Antibody Fv variants against large ribosomal subunit protein eL22

Target, eL22 from Bilateria (residues written without a prefix): MRFFSSSFLPKLSAMAPIKKQVTKGGKKKKQVLKFTLDCTHPVEDGIMDAANFEQFLQERIKVNGKAGNLGGGVVSIERSKSKITVTSEVPFSKRYLKYLTKKYLKKNNLRDWLRVVANTKESYELRYFQINQDEEEEDED

Starting Fv (heavy chain H: and light chain L:, each numbered sequentially): VH: QVQLQQPGAELVKPGASVKLSCKASGYTKGVPQTNWVKQRPGQGLEWIGNIYHHNGKIHYNEKFKNKATLTVDTSSSTAYMQLSSLTSDDSAVYYCANITSSNNYWGQGTLVTVSA VL: DIVMTQAAPSVPVTPGESVSISCRSSKSLLSSDGYNRLYWFLQRPGQSPQLLIYRASTRASGVPDRFSGSGSGTAFTLRISRVEAEDVGVYYCLQSLENPWTFGAGTKLELK

Computed backbone of the complex, before any changes:
């Protein structure tokens, strides 16, 4: 299978992720994508419920256009304390997780207080919103 | 910078009620939670309760459950605490504060004096 | 309710010395997320409380590095190295693991 066309870079507001694969020889290894959402600050402060957010992701992540079943298990969601890890055996976008996280924050009236910040290429953290600096980052999305 | 603005003083009579305000100011829509803390003259800090602005959830210290009523007006970014049936034991400074793991702001406190 | 005990009501100190302030809780403050739900505050005379330390050991933004917090579970220490005159005031610990949140009685730092 194919990793995806570089000529197409849409905004990921509602789109399922796309990404990349290889030859037989050294035994082709199925690519597994892992992304972490760190909710430690808002959960510690009693503002956000990590289990509720985990459940939201289980219900809303679409695979092949269908939500609610995580593609029959090709996507899995695990929570360790206040960190949620999404693991995918199929192409899956980090930006799609940011989109869903922002949807969750909006649904729960948390968009004024929390923003979604990339810590690493494979993680996001929920940070409290700060005047000016945080507004500029949110406007880019 | 976020500031929590409180009136400096309130002079009230025994048996009356008073409603203390705590207004968040700055470019944010305020703070996500407000805690209320009592400090009698020469004494320590005592947590009264908190209110979460996004969902209106309130937690009271049982000691104050029949004394204090917490509310918030999210459109004005103002939290309120009403103290009822005032006695001399209620004379204290009352602080409002956002107490979170990385953002912590305290008001200057309102001195409530209950005097006949 | 979780009882927070600061055994020393006051600590005299000479500027430039180091000092430690103790706080003990009647129940472990270690949350399931691996963090202790403990704050340290300084209240200078005539002022509002000011956050020094959260999560028992993490220094708040803008707090000088001569302040440090340590401990876990039920025993916690705030250390102030090279005490300065501006450090005079009352130091409180606060637990936020369970409602009601509870403060220690405070430890007053006084210059000799």
């Amino acid at each position: 299978m194919r990793f995806f066309s570089s000529s197409f870079l849409p905004k990921l507001s509602a789109m399922a992720p796309i990404k990349k694969q290889v030859t037989k020889g050294g035994k082709k290894k199925k690519q597994v994508l892992k992304f972490t959402l760190d909710c430690t600050h808002p959960v510690e402060d009693g503002i956000m419920d990590a289990a509720n957010f985990e459940q939201f992701l289980q219900e809303r992540i679409k695979v092949n256009g269908k939500a609610g079943n995580l593609g029959g298990g090709v996507v899995s969601i695990e929570r360790s304390k206040s960190k949620i890890t999404v693991t995918s055996e199929v192409p899956f976008s980090k930006r799609y997780l940011k989109y869903l996280t922002k949807k969750y924050l909006k649904k729960n009236n948390l968009r004024d207080w929390l923003r979604v910040v990339a810590n690493t290429k494979e993680s996001y953290e929920l940070r409290y919103f700060q005047i000016n600096q945080d507004e500029e980052e949110e406007d880019e999305d | 910078q976020v500031q929590l603005q409180q009136p400096g003083a309130e002079l009230v009579k025994p048996g009356a009620s008073v409603k203390l305000s705590c207004k968040a100011s700055g470019y944010t829509k305020g703070v996500p939670q407000t805690n209320w803390v009592k400090q009698r003259p020469g004494q320590g800090l005592e947590w009264i309760g908190n209110i979460y602005h996004h969902n209106g959830k309130i937690h009271y210290n049982e000691k104050f459950k029949n004394k204090a009523t917490l509310t918030v007006d999210t459109s004005s970014s103002t939290a309120y605490m009403q103290l009822s049936s005032l006695t001399s034991d209620d004379s204290a400074v009352y602080y409002c504060a956002n107490i979170t793991s990385s953002n912590n702001y305290w008001g200057q406190g309102t001195l409530v004096t209950v005097s006949a | 309710d979780i009882v927070m005990t600061q055994a020393a009501p006051s600590v005299p100190v000479t500027p430039g010395e180091s000092v430690s302030i103790s706080c003990r809780s009647s129940k472990s403050l270690l949350s399931s997320d691996g963090y202790n739900r403990l704050y340290w505050f300084l209240q200078r005379p005539g002022q509002s409380p000011q956050l020094l330390i959260y999560r028992a050991s993490t220094r708040a933004s803008g707090v000088p590095d001569r302040f440090s917090g340590s401990g876990s579970g039920t025993a916690f220490t705030l250390r102030i190295s090279r005490v300065e005159a501006e450090d005079v005031g009352v130091y409180y610990c606060l637990q936020s693991l369970e409602n009601p949140w509870t403060f220690g009685a405070g430890t007053k730092l006084e210059l000799k």

All structures and outcomes here were computed rather than measured, so every statement about binding is a prediction from a modeled interface.

Variant 1. H:Y52D + L:G34F + L:Y54D came out far behind the starting design in the prediction. H:Y52 had packed against G46 and I47 and hydrogen-bonded to the D45 backbone, while L:G34 only grazed K81 and L:Y54 made no lasting contact. The variant could not be placed reliably on the target. An aspartate near acidic D45 may have been repelled, but no mutation was isolated.

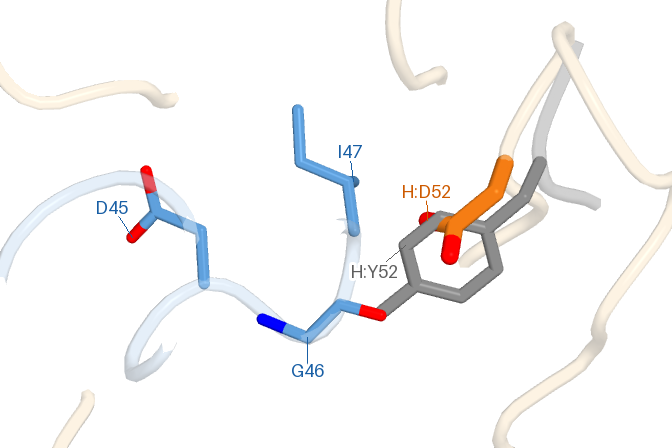
H:Y52D beside target D45, G46 and I47, with the old side chain gray, the new one orange and target residues blue. Dashes in these pictures mark polar contacts in a single prediction; a bond that most other predictions lack is treated as absent in the text.

Variant 2. L:Y39P ranked about level with the baseline, which stayed in place. The tyrosine had only brushed D45 and the proline made no consistent contact, while H:V31 gained packing against Y128. The tyrosine apparently contributed little to the interface.

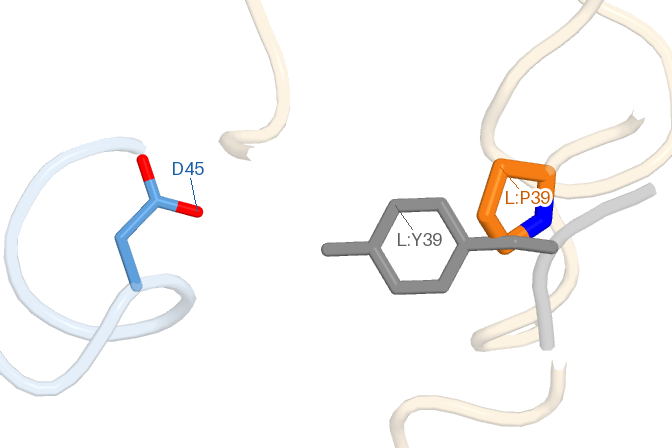
L:Y39P with target D45.

Variant 3. H:Y52L was computed to be unfavorable. Leucine still reached I47 but lost the G46 packing and the hydrogen bond to the D45 backbone, although H:Q33 picked up such a bond. A flat ring probably covered the exposed backbone at G46 better than a branched side chain.

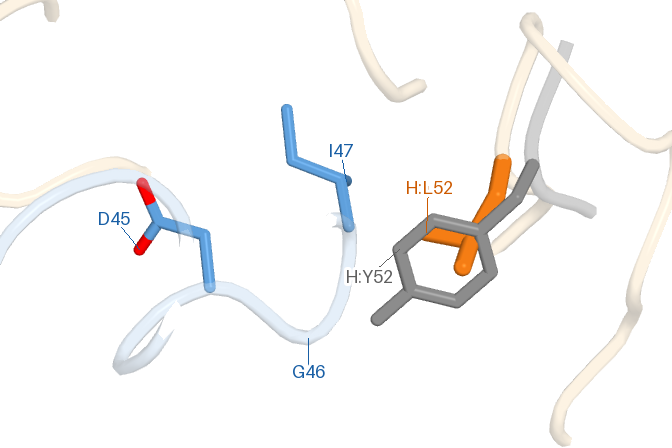
H:Y52L with target D45, G46 and I47.

Variant 4. H:Y52F + L:S31N + L:D33N was predicted to improve binding and became the baseline. H:F52 kept the G46 and I47 packing without the hydroxyl's hydrogen bond. L:N31 hydrogen-bonded to E44, where serine had made no stable contact. L:D33 had held a negative charge near E44, whereas neutral L:N33 hydrogen-bonded to E44, S82 and K81. Exchanging repulsion for hydrogen bonds plausibly helped, though the mutations were only tested together.

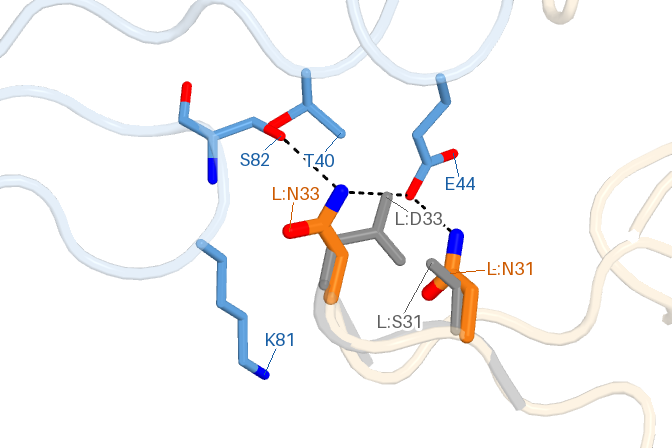
L:D33N and L:S31N with target T40, E44, K81 and S82.

Variant 5. H:P32L + H:F52M + H:H54Y was far inferior by the score and yielded no trustworthy complex. All three original residues had packed against I47, with H:P32 and H:H54 also meeting W113 and H:H54 hydrogen-bonding to the I47 backbone. The combination may have spoiled a close fit around this hydrophobic patch.

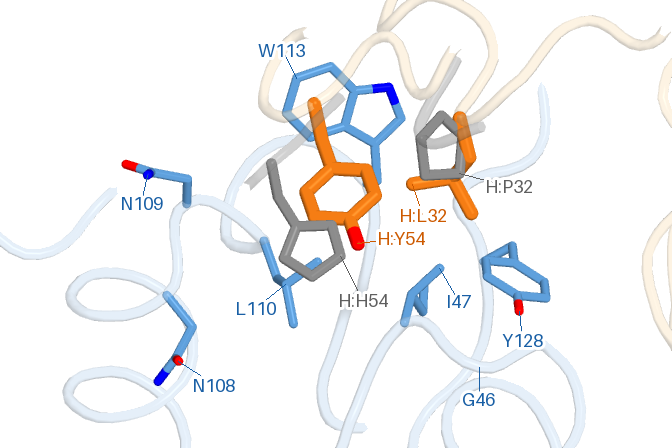
H:H54Y and H:P32L with target I47, N109, L110, W113 and their neighbors.

Variant 6. H:G30R + H:T100R + L:G34V ranked much worse. H:R30 reached W113, F129 and the backbones of D112 and Q133, where glycine had scarcely met W113. H:R100 formed a salt bridge with D45 but lacked the threonine's Y128 packing, and L:V34 packed against K81. However, the binder shifted, and H:S101 lost its hydrogen bonds to target H41 and D45. The larger side chains may have gained contacts by displacing more useful ones.

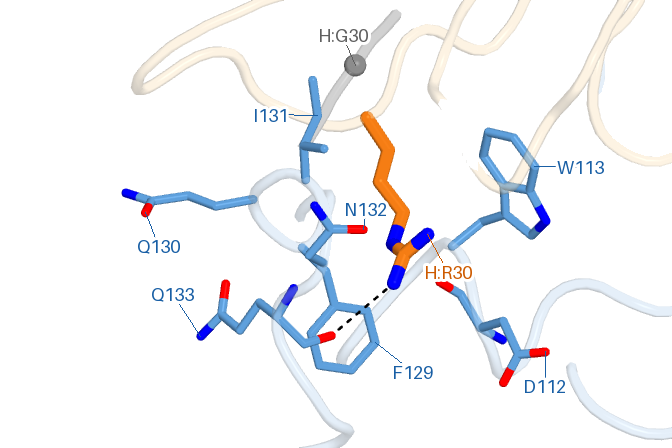
H:G30R with target D112, W113 and F129 through Q133, the old binder overlaid on the new pose.

Variant 7. L:Y35H came out ahead in the prediction and was carried forward. Tyrosine in this CDR-L1 position had packed against T40 and E44. Histidine gave up T40 but both packed against E44 and hydrogen-bonded to it, suggesting that a compact ring with a well-placed donor suited the carboxylate.

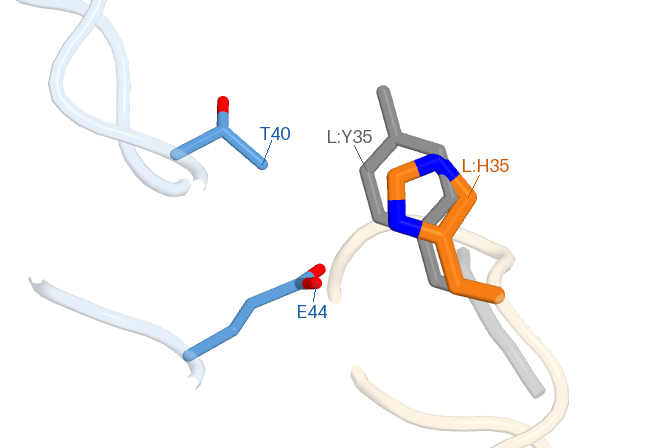
L:Y35H with target T40 and E44.

Variant 8. H:F52I + L:S32D + L:H35A was predicted to impair binding severely. Isoleucine kept I47 but lost G46, as leucine had, and alanine gave up the hydrogen bond and packing with E44. L:D32 settled against K81, which serine had only skimmed, while H:H54 lost its N109 contacts. Removing both rings probably outweighed the gains.

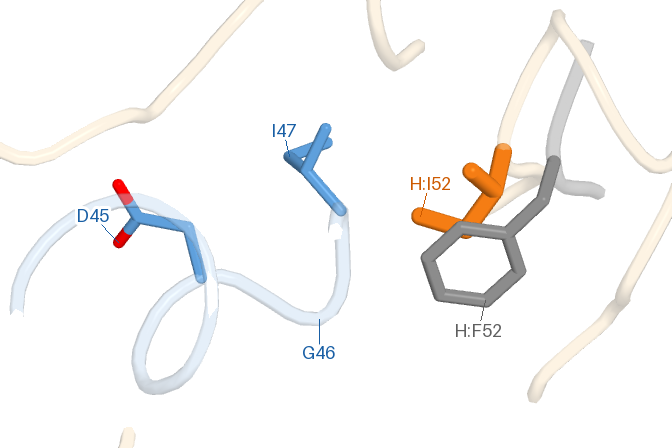
H:F52I with target D45, G46 and I47.

Variant 9. H:P32I + H:F52K + L:N33D was inferior by the score. H:I32 retained I47 and W113 and added Y128, but H:K52 lost G46, and H:H54 lost its bond to the I47 backbone. L:D33 made none of the asparagine's hydrogen bonds to E44 and S82, consistent with a need for a donor there.

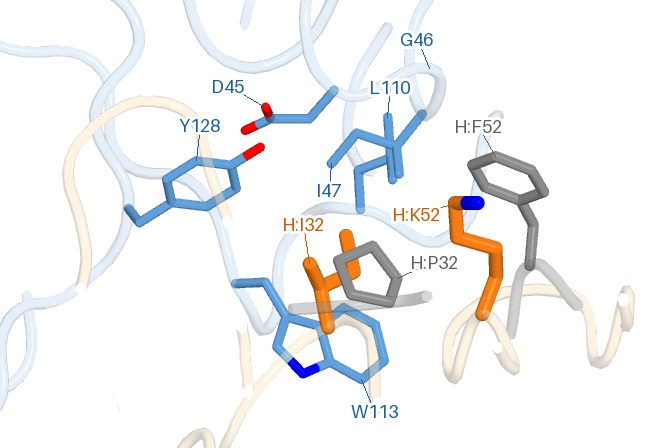
H:P32I and H:F52K with target G46, I47, W113, Y128 and their neighbors.

Variant 10. H:P32T + H:F52W + L:H35R was computed to be strongly unfavorable. H:T32 traded I47 for Y128, H:W52 traded G46 for D45, and H:H54 again lost its bond to the I47 backbone. L:R35 replaced a hydrogen bond to E44 with a salt bridge, which apparently could not offset the rearrangement around I47.

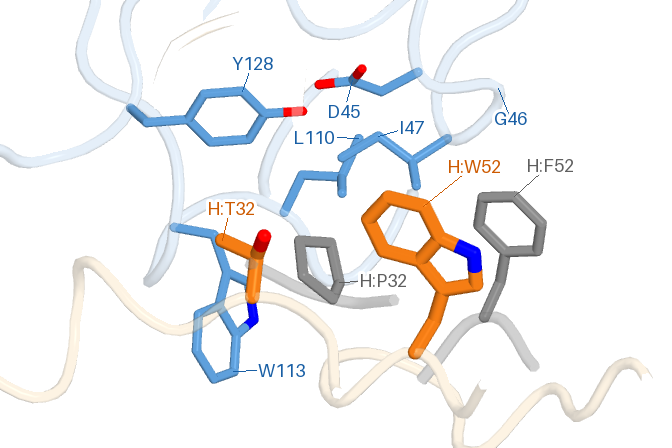
H:P32T and H:F52W with target D45, G46, I47, W113 and their neighbors.

Variant 11. H:K29R + H:G30S + L:N33L ranked worse. H:R29 kept the D112 packing, added a bond to its backbone and reached F129, while H:S30 lost glycine's faint contact with W113. L:L33 lay against E44, K81 and S82, but its hydrocarbon side chain could not replace the asparagine's hydrogen bonds, a likely cost on so polar a surface.

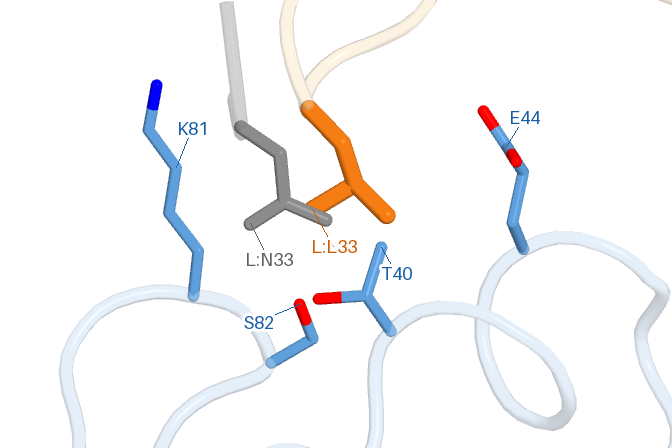
L:N33L with target T40, E44, K81 and S82.

Variant 12. H:S101N + L:N33G + L:R55Y fell behind in the prediction. H:N101 preserved the serine's hydrogen bonds to target H41 and D45. Glycine removed the L:N33 bonds to E44 and S82, and L:Y55 offered only packing where arginine had formed a salt bridge with E44. L:R37 also lost its salt bridge with D45, so poorer pairing with the acidic residues was the likely cause.

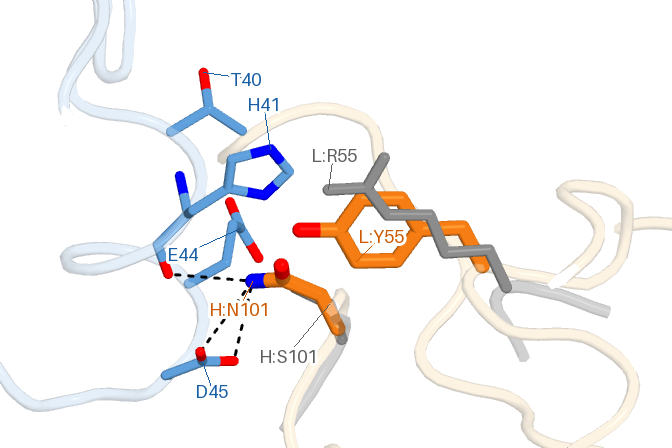
H:S101N and L:R55Y with target T40, H41, E44 and D45.

Variant 13. L:H35T was predicted to impair binding. Threonine still hydrogen-bonded to E44 but no longer packed against it, and both L:N31 and L:N33 lost their E44 bonds, with L:N33 contacting K81 instead. The histidine may therefore have helped position its neighbors.

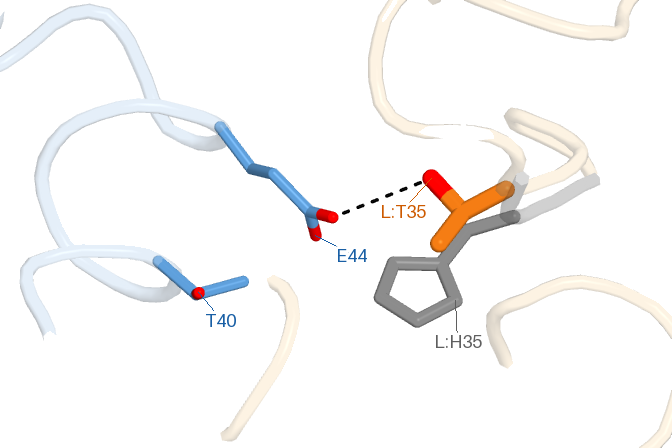
L:H35T with target T40 and E44.

Variant 14. H:S102P + L:N33D + L:H35K ranked far worse, and the binder moved on the target. Proline, like serine, was only marginally in contact. L:D33 put a like charge back beside E44, and L:K35 failed to engage the target despite its positive charge. Both positions lost their E44 hydrogen bonds, which probably loosened CDR-L1.

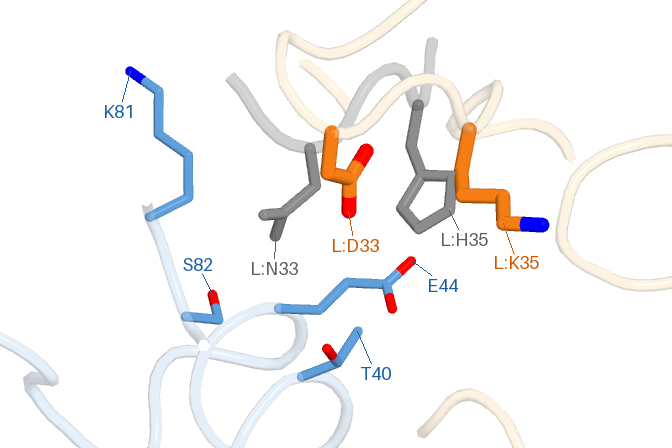
L:N33D and L:H35K with target T40, E44, K81 and S82.

Variant 15. H:S101T + H:N104V + L:N99Y was computed to be favorable and became the baseline. H:T101 in CDR-H3 kept the backbone hydrogen bond to D45 and bonded to it through the side chain too, where serine had bonded to target H41. The other two positions had no sustained target contact before or after. The firmer hold on D45 may have helped, but indirect effects of those two could not be excluded.

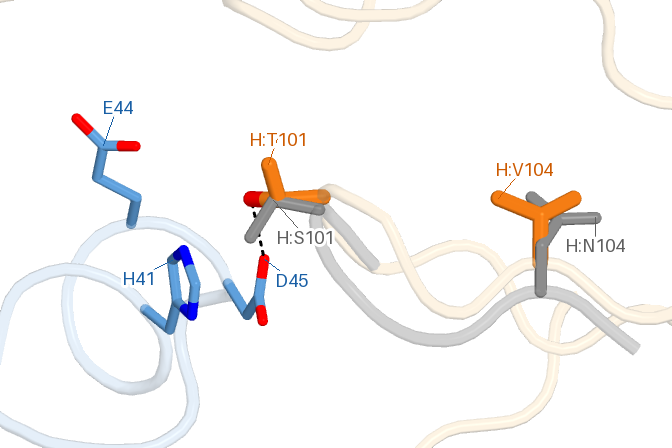
H:S101T and H:N104V with target H41, E44 and D45.

Variant 16. H:H54Y was far inferior by the score. Tyrosine reproduced the histidine's bond to the I47 backbone and its packing against I47, N109, L110 and W113, so the contacts did not explain the drop. This mutation alone may have accounted for much of the loss in variant 5.

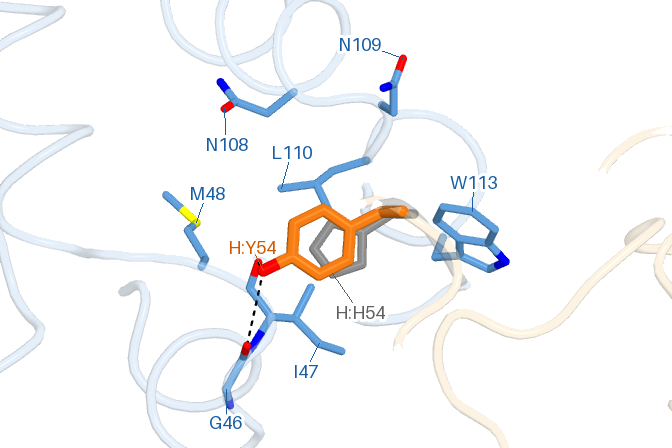
H:H54Y with target I47, N109, L110, W113 and their neighbors.

Variant 17. H:F52R came out far behind in the prediction. Arginine hydrogen-bonded to the D45 and G46 backbones and kept the G46 packing, but lost I47, while L:H35 stopped packing against E44. New polar bonds seemingly could not replace a ring against the nonpolar isoleucine.

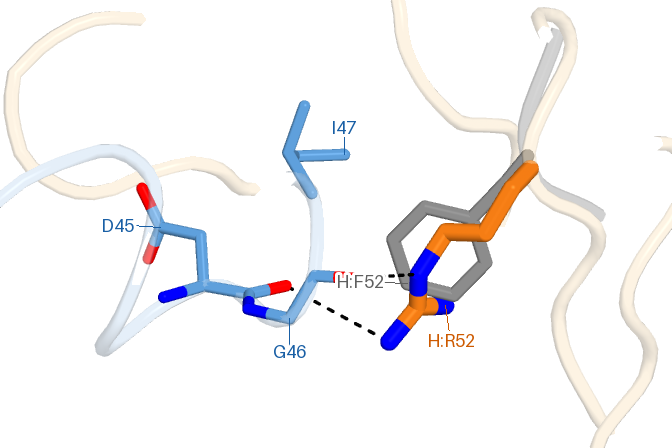
H:F52R with target D45, G46 and I47.

The best design overall was variant 15, carrying H:Y52F + H:S101T + H:N104V + L:S31N + L:D33N + L:Y35H + L:N99Y. It ranked far better than the start, and its interface was modeled with confidence.

Final Fv: VH: QVQLQQPGAELVKPGASVKLSCKASGYTKGVPQTNWVKQRPGQGLEWIGNIFHHNGKIHYNEKFKNKATLTVDTSSSTAYMQLSSLTSDDSAVYYCANITTSNVYWGQGTLVTVSA VL: DIVMTQAAPSVPVTPGESVSISCRSSKSLLNSNGHNRLYWFLQRPGQSPQLLIYRASTRASGVPDRFSGSGSGTAFTLRISRVEAEDVGVYYCLQSLEYPWTFGAGTKLELK

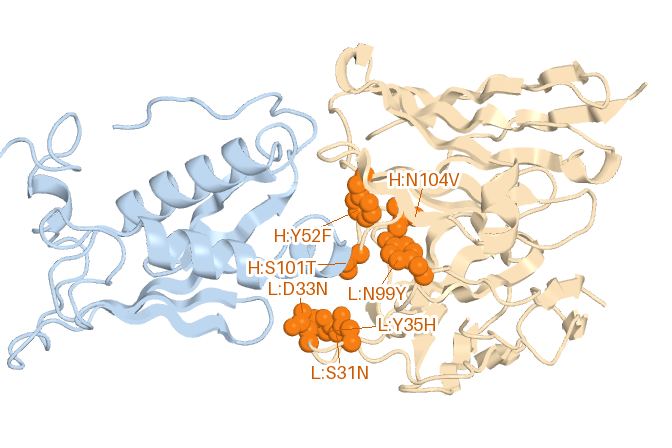
The final complex, with the target pale blue, the binder pale orange and side chains that differ from the start as orange spheres.

The predictions favored a binder that surrounded acidic E44 and D45 with hydrogen-bond donors and positive charge. L:N31, L:N33 and L:H35 bonded to E44, H:T101 bonded to D45, and L:R37 and L:R55 supplied salt bridges. At the hydrophobic patch, they favored phenylalanine or tyrosine at H:52 to cover both G46 and I47, with H:P32 against I47, W113 and Y128, and histidine at H:54 against I47, N109, L110 and W113. H:K29 paired with D112 and H:Y27 packed against I131 alongside.

The clearest changes to avoid, each tested alone, were tyrosine at H:54, arginine or leucine at H:52, and threonine at L:35. Evidence from combinations also argued against acidic or nonpolar residues at L:33, losing L:R55, and bulky additions that shifted the binder. Extra contacts or salt bridges did not ensure a better prediction, and the favored designs kept both the donors around E44 and the packing over G46 and I47.